Target, a CheW-like domain-containing protein from Clostridia (possibly a single domain of it): MQELLNHQYIVFQILDEKYALKILDIYEIIKLQKITTVSNTKGFLEGVINLRGKIVPIVNVHKRFGIPSYKISKSTRIVVVKPRDEMIGIIVDGVNQVVKFKDVQPSLDIVSGIEGTYFEGMGVTSEGVVNIMNIDKVLYEE

Starting binder, a nanobody of 113 residues: QVQLQESGGGLVQPGGSLRLSCAASGTIIRENTMGWYRQAPGKERELVASIFRSGDTVYAESVEGRFTISRDNVKNTLYLQMNSLKPEDTAMYYCRDFDYNSWGQGTQVTVSS

Structure prediction before any mutation:
Amino acid sequence: MQELLNHQYIVFQILDEKYALKILDIYEIIKLQKITTVSNTKGFLEGVINLRGKIVPIVNVHKRFGIPSYKISKSTRIVVVKPRDEMIGIIVDGVNQVVKFKDVQPSLDIVSGIEGTYFEGMGVTSEGVVNIMNIDKVLYEE
Amino acid sequence: QVQLQESGGGLVQPGGSLRLSCAASGTIIRENTMGWYRQAPGKERELVASIFRSGDTVYAESVEGRFTISRDNVKNTLYLQMNSLKPEDTAMYYCRDFDYNSWGQGTQVTVSS
């Protein structure tokens, strides 16, 4: 928990909830672009994009979290992360701000209907709590 | 070789405004992720604002609504407009090009009555 307090985080939105990733883990944020679908992949993989000559897999976090519906808007973004030295994009409903949490609490077993294993903890802000995403669990775990 | 040169710092009273500039050479900042950092004495360097290749911007919570990052692609210059300055904004401000991991020399901003 104390390690999490030593980082700045980007806060983003999925549906009506706020989530965070360490800003050090963010490679790039881009506007939604056409995603080329690929067959025989996990249901939450939307497909790939061509980002300046590199093929980048795109994960739909709504599907990863089992959220039944989502709506694409002008605020929709792809957050590109580079875990394990591989670029992977995640679709989010919007990007809000950068924060440094004053306090972090353990994740609940269930967070808004989502298994708590997808989260590293809850960052406390003046406006409420923000769920700190465990990017490795979101992208690689079953 | 990427070079970044900050300017526009100085002494200002609380509530005042400053605009910092970062002139870039050896890179085209329109194509890069750029940012402003600051470091107060005895504190860690922190990100204040960033502008991504997409044009999207993010701000530290402590400056949201008061600071604006922008760029002039013709002059190849990054800006930080700082309004409603507070004593806690006192710091050395640095420009960073994320793509080349390059830093400027810094410009001092001091907010004091």
């Amino acid at each position: 928990m104390q390690e999490l307090l030593n980082h700045q985080y980007i806060v983003f939105q999925i549906l009506d909830e706020k989530y965070a990733l360490k800003i050090l883990d963010i490679y790039e944020i881009i506007k939604l672009q056409k995603i080329t679908t690929v067959s025989n992949t996990k249901g939450f993989l939307e497909g790939v994009i061509n980002l300046r000559g590199k093929i980048v897999p795109i994960v739909n976090v709504h599907k990863r979290f089992g959220i039944p519906s989502y709506k694409i808007s002008k605020s929709t973004r792809i957050v590109v992360v580079k875990p394990r030295d591989e670029m992977i994009g995640i679709i989010v409903d919007g990007v809000n701000q950068v924060v440094k949490f004053k306090d972090v609490q353990p994740s609940l077993d269930i967070v808004s209907g989502i298994e708590g294993t997808y989260f590293e903890g809850m960052g406390v802000t003046s406006e409420g709590v923000v769920n700190i995403m465990n990017i490795d669990k979101v992208l690689y775990e079953e | 070789q990427v070079q970044l040169q900050e300017s526009g710092g100085g002494l200002v009273q609380p509530g005042g405004s400053l605009r910092l500039s970062c002139a870039a050479s050896g890179t085209i900042i329109r194509e890069n992720t750029m940012g402003w950092y600051r470091q107060a004495p005895g504190k860690e360097r922190e990100l204040v604002a960033s502008i991504f290749r997409s044009g999207d911007t993010v701000y530290a919570e402590s400056v949201e609504g008061r600071f604006t990052i922008s760029r002039d692609n013709v002059k190849n210059t990054l800006y930080l407009q700082m309004n409603s300055l507070k004593p806690e904004d006192t710091a050395m401000y640095y420009c960073r090009d994320f793509d080349y991991n390059s830093w400027g020399q810094g410009t001092q901003v001091t907010v004091s009555s």

Residues are numbered sequentially along each chain, not by an antibody scheme. Every structure and binding outcome here is a computational prediction, and none comes from an assay.

The site includes the target's strand from Tyr27 to Lys31, the nearby Ile10 and Ile23, the charged Arg52 and Arg77, and a second strand around Val98. The starting binder meets it mainly through CDR2, with help from framework residues Leu47 and Glu61. Each mutant is built on, and compared with, the working design, meaning the best binder so far.

## Mutant 1: Asp56Val

The Asp56Val form of the binder is predicted to grip the target much more tightly. In CDR2, Asp56 forms a salt bridge with the target's Arg77. Valine gives that up and lies against the target's Ile29 and Ile30. Its neighbours also engage further: Phe52 reaches target Ile26, Arg53 reaches Tyr27, and the Ser54 backbone hydrogen-bonds to Glu28. Covering nonpolar surface here appears to be worth more than the short aspartate's ion pair. This becomes the working design.

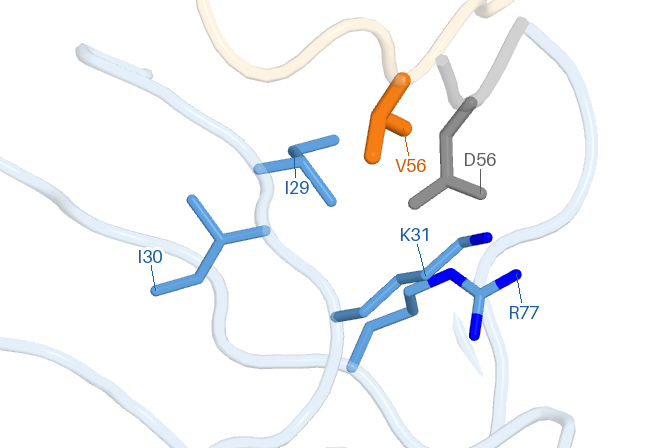
Asp56Val, with the old side chain in gray, the new one in orange, and target residues Ile29, Ile30, Lys31 and Arg77 in blue. The close-ups each come from a single predicted structure, whose polar contacts are dashed; the discussion ignores those that don't recur across predictions.

## Mutant 2: Arg53Ser

Arg53Ser, placed in the working design, shifts predicted binding unfavorably. The binder's Arg53 stretches along target Tyr27, Glu28 and Arg52 and forms a salt bridge with Glu28. Serine removes the positive charge next to the target's Arg52 and hydrogen-bonds to it instead, but loses both the salt bridge and the broad contact. That trade seems a poor one, and Arg53 stays.

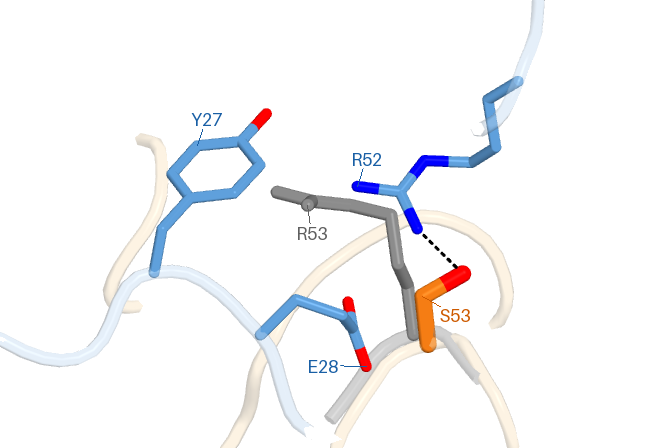
Arg53Ser beside target Tyr27, Glu28 and Arg52.

## Mutant 3: Arg53Met/Ser54Ile/Tyr59Lys

For the binder carrying Arg53Met/Ser54Ile/Tyr59Lys, the computed association is strongly disfavored relative to the working design. No reliable bound arrangement emerges, so we can reason only from the old contacts. Methionine cannot ion-pair with target Glu28, and isoleucine lacks the hydroxyl that Ser54 offers to the backbone of target Ile29. Tyr59 bonds to target Val98 through its backbone, which lysine could in principle also do.

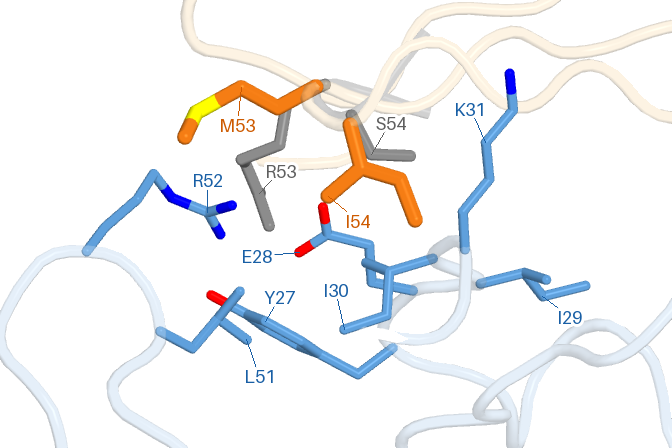
Arg53Met and Ser54Ile, overlaid on the earlier design's pose, near target Tyr27 to Lys31 and Arg52.

## Mutant 4: Phe52His/Ser54Asn/Val56His

The Phe52His/Ser54Asn/Val56His form is expected to hold the target far less tightly. Its placement on the target is uncertain. Phe52 and Val56 together cover the target's Ile26, Ile29 and Ile30, and polar histidines may suit that surface poorly. Asparagine may also be too long to copy the hydrogen bonding of Ser54. The three effects cannot be separated.

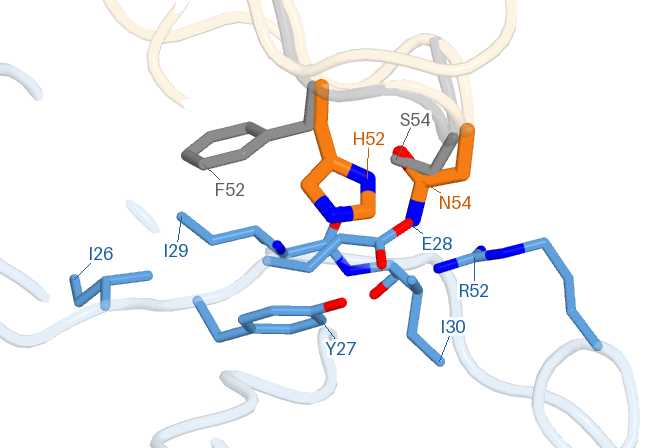
Phe52His and Ser54Asn, overlaid on the earlier design's pose, near target Ile26 to Ile30 and Arg52.

## Mutant 5: Thr33Val/Phe52Trp/Val56Glu

Introducing Thr33Val/Phe52Trp/Val56Glu shifts modelled binding favorably. Tryptophan keeps the contacts of Phe52 with target Ile26, Glu28 and Ile29, and its larger ring also reaches Ile10, Ile23 and Tyr27. Glu56 still touches target Ile29 and Ile30, adds Lys31 and restores the salt bridge with Arg77. One methylene longer than aspartate, it can apparently serve both the nonpolar surface and the charge. Position 33, in CDR1, only grazes target Tyr27 either way.

Elsewhere, the binder's Val58 gains target Val95 and Gln97, while Arg53 exchanges its salt bridge with Glu28 for a backbone hydrogen bond. No single substitution can take the credit, and all three enter the working design.

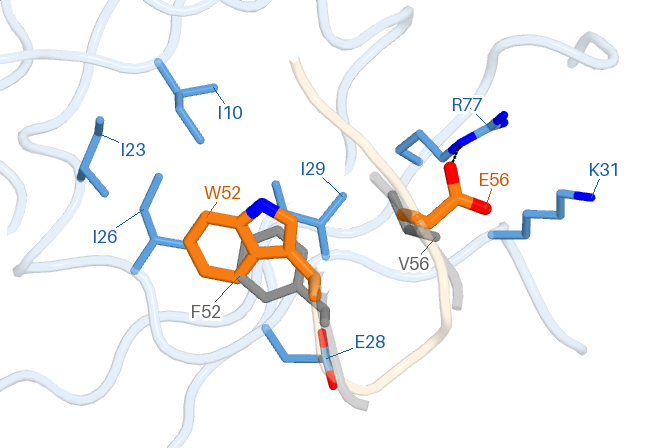
Phe52Trp and Val56Glu among target Ile10, Ile23, Ile26, Ile29, Lys31 and Arg77.

## Mutant 6: Arg30Ser/Tyr59Gly/Tyr100Thr

With Arg30Ser/Tyr59Gly/Tyr100Thr, the predicted association is favored over that of the working design. Binder positions 30 (CDR1) and 100 (CDR3) make no lasting contact before or after, and Gly59 keeps the backbone hydrogen bond to target Val98. The visible gain is at the binder's Glu61, which now touches target Gln97 and pairs backbone to backbone with Val98. Glycine may let this segment settle closer, but the contacts do not identify the cause. All three are carried forward.

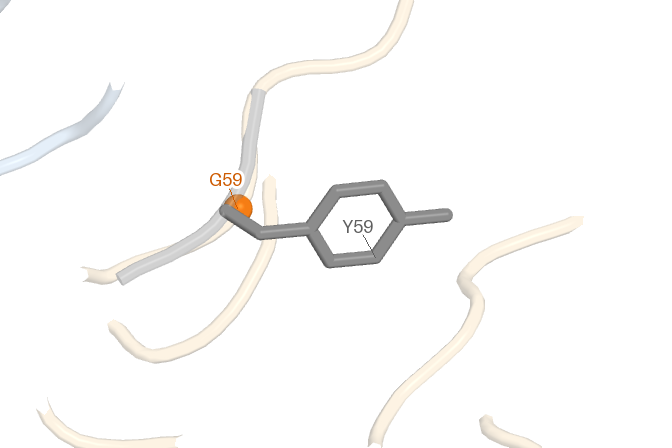
Tyr59Gly, with no target residue near enough to be drawn.

## Mutant 7: Arg53Ser

In this newer background, the Arg53Ser form is predicted to grip the target far less tightly. Serine hydrogen-bonds to target Glu28 and Arg52, but loses the arginine's hydrogen bond to the Tyr27 backbone and its close fit along all three residues. Notice that Arg53 has no salt bridge to lose this time. Its value therefore seems to lie in reach and contact area as well as charge.

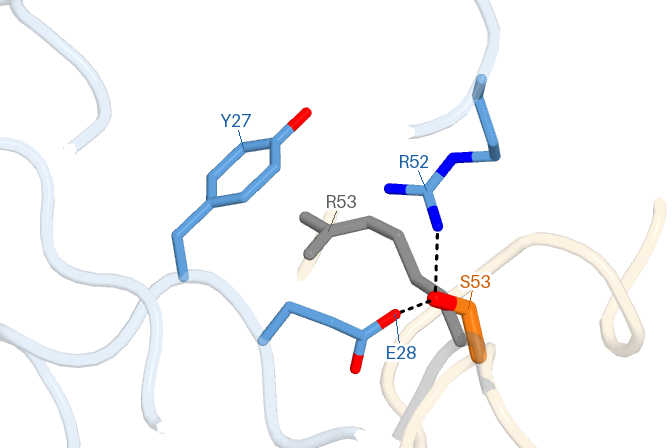
Arg53Ser in the newer background, with target Tyr27, Glu28 and Arg52.

## Mutant 8: Ile29Val/Trp52Phe/Gly59Tyr

Ile29Val/Trp52Phe/Gly59Tyr moves computed binding in the unfavorable direction. The smaller ring at 52 no longer reaches target Ile10, Ile23 or Tyr27, and the binder's Val58 loses Val95 and Gln97, although Arg53 regains its salt bridge. Tyr59 keeps the backbone bond, and the binder's residue 29 has no persistent contact in either form. The pattern is consistent with a preference for tryptophan at 52, without isolating it.

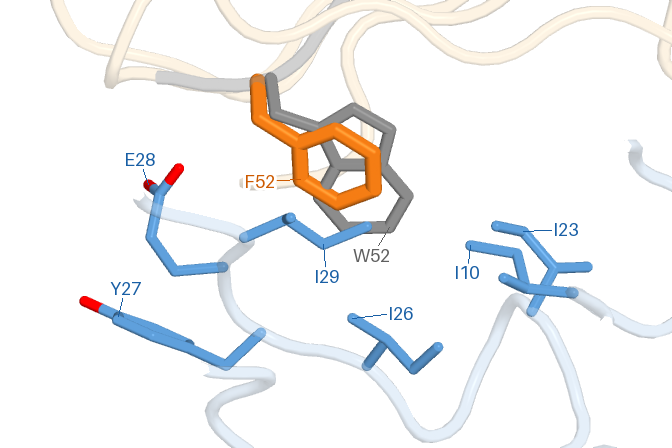
Trp52Phe facing target Ile10, Ile23 and Ile26 to Ile29.

## Mutant 9: Trp52Lys/Val58Thr/Gly59Thr

For the Trp52Lys/Val58Thr/Gly59Thr binder, association is predicted to be heavily disfavored. No dependable complex is found. Lysine replaces a broad ring with a flexible, charged chain among the target's isoleucines, and Thr58 brings a hydroxyl to the surface of target Ile10, Val95 and Val98. Either could be costly, as could the tighter backbone restraint of Thr59.

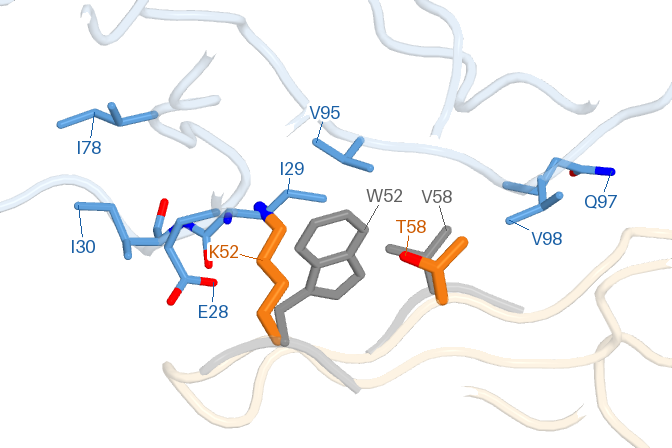
Trp52Lys and Val58Thr, overlaid on the earlier design's pose, near target Ile29, Val95, Gln97 and Val98.

## Mutant 10: Phe98Leu

The Phe98Leu form is expected to grip the target about as tightly as the working design. Phe98, in CDR3, rests against target Leu24, whereas leucine only brushes Ile23 and Leu24. Since the contact can thin with little effect, it is probably peripheral. The working design keeps Phe98.

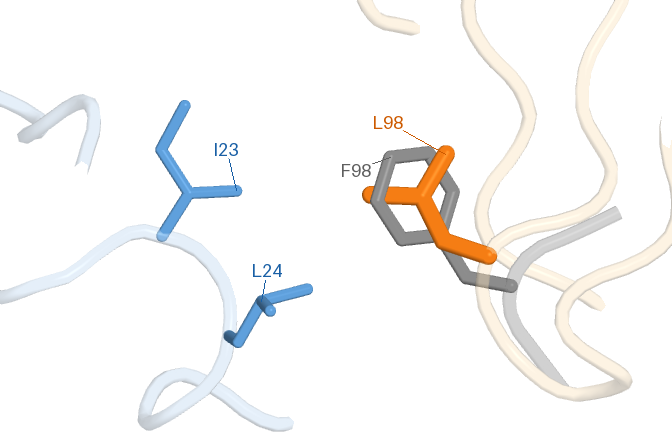
Phe98Leu next to target Ile23 and Leu24.

## Mutant 11: Ser54Val

Ser54Val, placed in the working design, shifts predicted binding unfavorably. Valine still touches target Ile30, but the hydrogen bonds to Glu28 and to the Ile29 backbone disappear, and a restored salt bridge between binder Arg53 and target Glu28 does not compensate. Compare position 56, where valine improves on aspartate: at 54, the target's strand appears to need a small hydrogen-bonding partner. Ser54 stays.

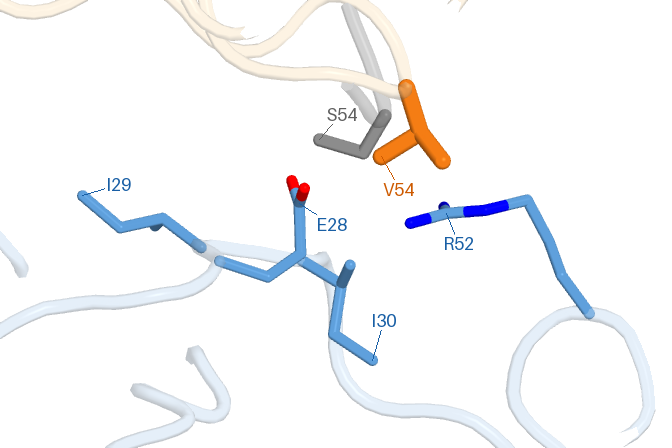
Ser54Val against target Glu28, Ile29, Ile30 and Arg52.

## Mutant 12: Trp52Arg/Glu56Tyr/Gly59Ser

The modelled association of the Trp52Arg/Glu56Tyr/Gly59Ser binder is much less favorable than that of the working design. Its binding mode is unresolved. Arginine brings charge to the largely nonpolar surface that Trp52 covers, and tyrosine cannot form a salt bridge with target Arg77. Both are plausible causes, while the part played by Ser59 is unknown.

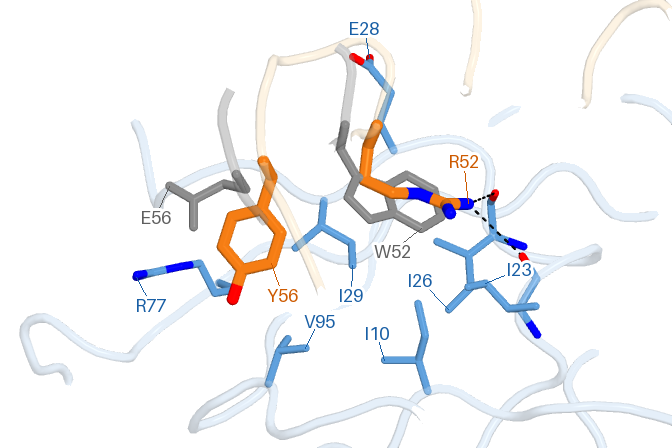
Trp52Arg and Glu56Tyr near target Ile10, Ile23, Ile26, Ile29 and Arg77.

## Mutant 13: Arg53Leu/Ser54His/Val58Ile

The Arg53Leu/Ser54His/Val58Ile form is computed to hold the target far more weakly. Without a trustworthy structure, we infer that leucine forfeits the arginine's hydrogen bond to the target's Tyr27 backbone and that histidine crowds the place of Ser54. Val58Ile is conservative, but cannot be judged in this company.

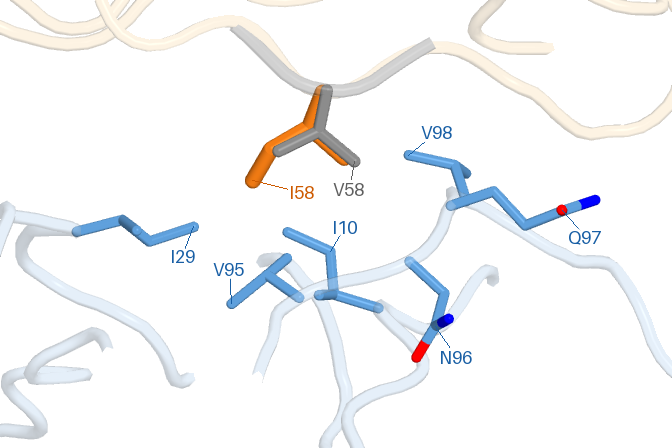
Val58Ile, overlaid on the earlier design's pose, near target Ile10, Ile29 and Val95 to Val98.

## Mutant 14: Trp52Tyr/Arg53Tyr/Ser54Met

Trp52Tyr/Arg53Tyr/Ser54Met shifts predicted binding sharply for the worse. The binder finds no well-defined position. These consecutive residues all follow the target's strand around Glu28. Tyr52 stays aromatic but is smaller, while Tyr53 and Met54 probably cannot reproduce the side-chain hydrogen bonds to that strand's backbone.

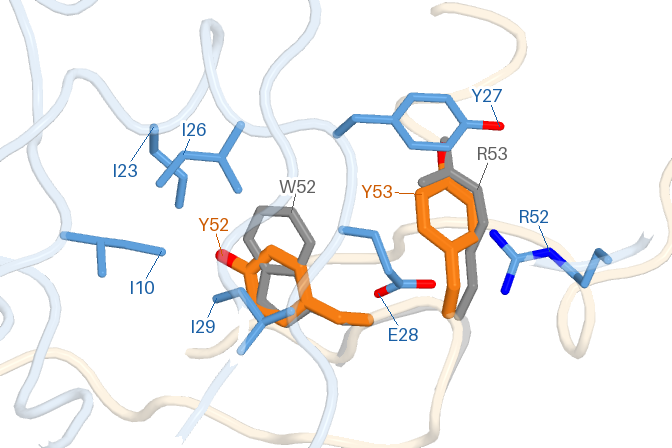
Trp52Tyr and Arg53Tyr, overlaid on the earlier design's pose, near target Ile10, Ile23, Tyr27, Glu28 and Arg52.

## Mutant 15: Arg53Leu/Ser54Ala/Glu56Tyr

For the binder carrying Arg53Leu/Ser54Ala/Glu56Tyr, the expected association is strongly disfavored. No convincing complex results, even though Trp52 remains. The substitutions remove the groups that bond to the target's Tyr27 and Ile29 backbones and to Arg77, which suggests that nonpolar contact alone cannot fix the loop in place.

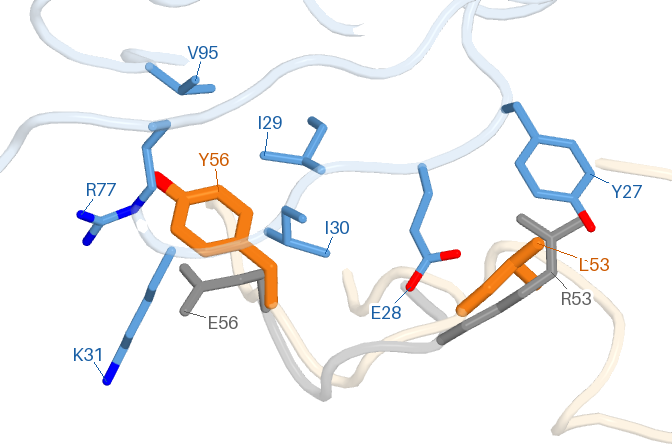
Glu56Tyr and Arg53Leu near target Tyr27 to Lys31 and Arg77.

## Mutant 16: Arg53Tyr/Ser54Pro/Gly59Ala

The Arg53Tyr/Ser54Pro/Gly59Ala form is predicted to grip the target much less tightly. Its contacts cannot be read with confidence. Proline has neither a hydroxyl nor a backbone NH, so it is ill equipped to copy the bonds of Ser54 to target Glu28 and Ile29. It may also bend CDR2, though the other two substitutions could contribute.

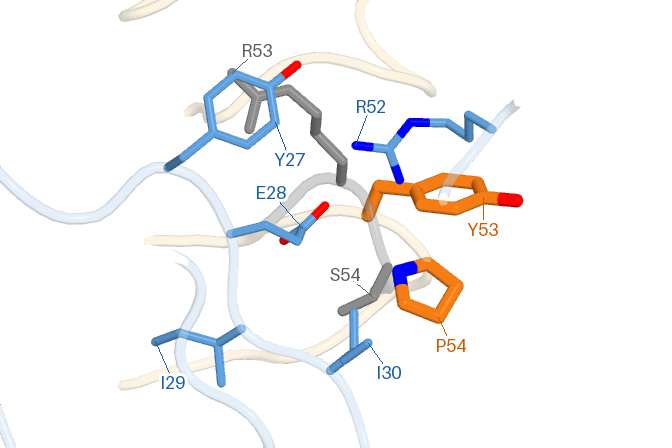
Arg53Tyr and Ser54Pro, overlaid on the earlier design's pose, near target Tyr27 to Ile30 and Arg52.

## Mutant 17: Trp52Phe/Glu56Asp/Gly59Tyr

Trp52Phe/Glu56Asp/Gly59Tyr, placed in the working design, shifts computed binding very unfavorably. All three restore starting residues, yet here no reliable complex is obtained. Mutant 8 shares Phe52 and Tyr59 and suffers less, hinting that the shorter Asp56 adds to the loss, perhaps by giving up contact with target Ile29. The two also differ at binder position 29, so the comparison is imperfect.

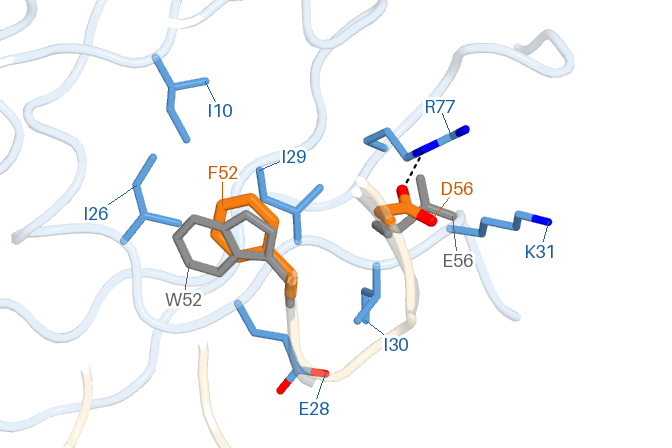
Trp52Phe and Glu56Asp near target Ile10, Ile26, Ile29, Lys31 and Arg77.

## What the target asks of a binder

The best design overall is mutant 6, with a confidently modelled interface and much stronger predicted binding than the starting binder. It differs from the start by Arg30Ser/Thr33Val/Phe52Trp/Asp56Glu/Tyr59Gly/Tyr100Thr.

Final sequence: QVQLQESGGGLVQPGGSLRLSCAASGTIISENVMGWYRQAPGKERELVASIWRSGETVGAESVEGRFTISRDNVKNTLYLQMNSLKPEDTAMYYCRDFDTNSWGQGTQVTVSS

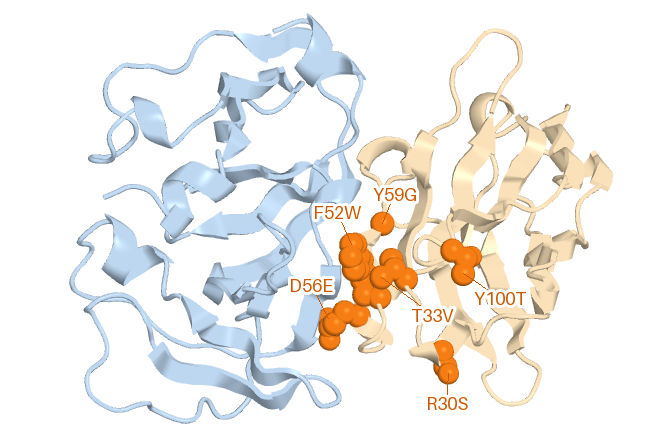
The final complex, with the target in pale blue, the binder in pale orange, and side chains that differ from the start as orange spheres.

The predictions favor an interface carried by CDR2. Position 52 suits a large aromatic, with tryptophan spanning target Ile10, Ile23, Ile26 and Ile29. Position 53 favors arginine along Tyr27 and Glu28, despite the target's nearby Arg52, and position 54 favors serine bonded to the same strand. Position 56 appears to want a side chain that lies against target Ile29: valine does so, and glutamate also pairs with Arg77.

On the other strand, the binder's Val58 supplies nonpolar contact, and the backbones of Gly59 and Glu61 bond to target Val98. In the framework, Leu47 engages target Gln8, Ile23 and Val98, and Glu44 pairs with Lys100, though none of the mutants varies either residue.

The clearest things to avoid are serine at 53, valine at 54 and aspartate at 56, each disfavored in a single-substitution comparison. Charged residues at 52 and bulky replacements at 54 or 56 also fare badly in the predictions, but only in combinations, so those warnings are less certain.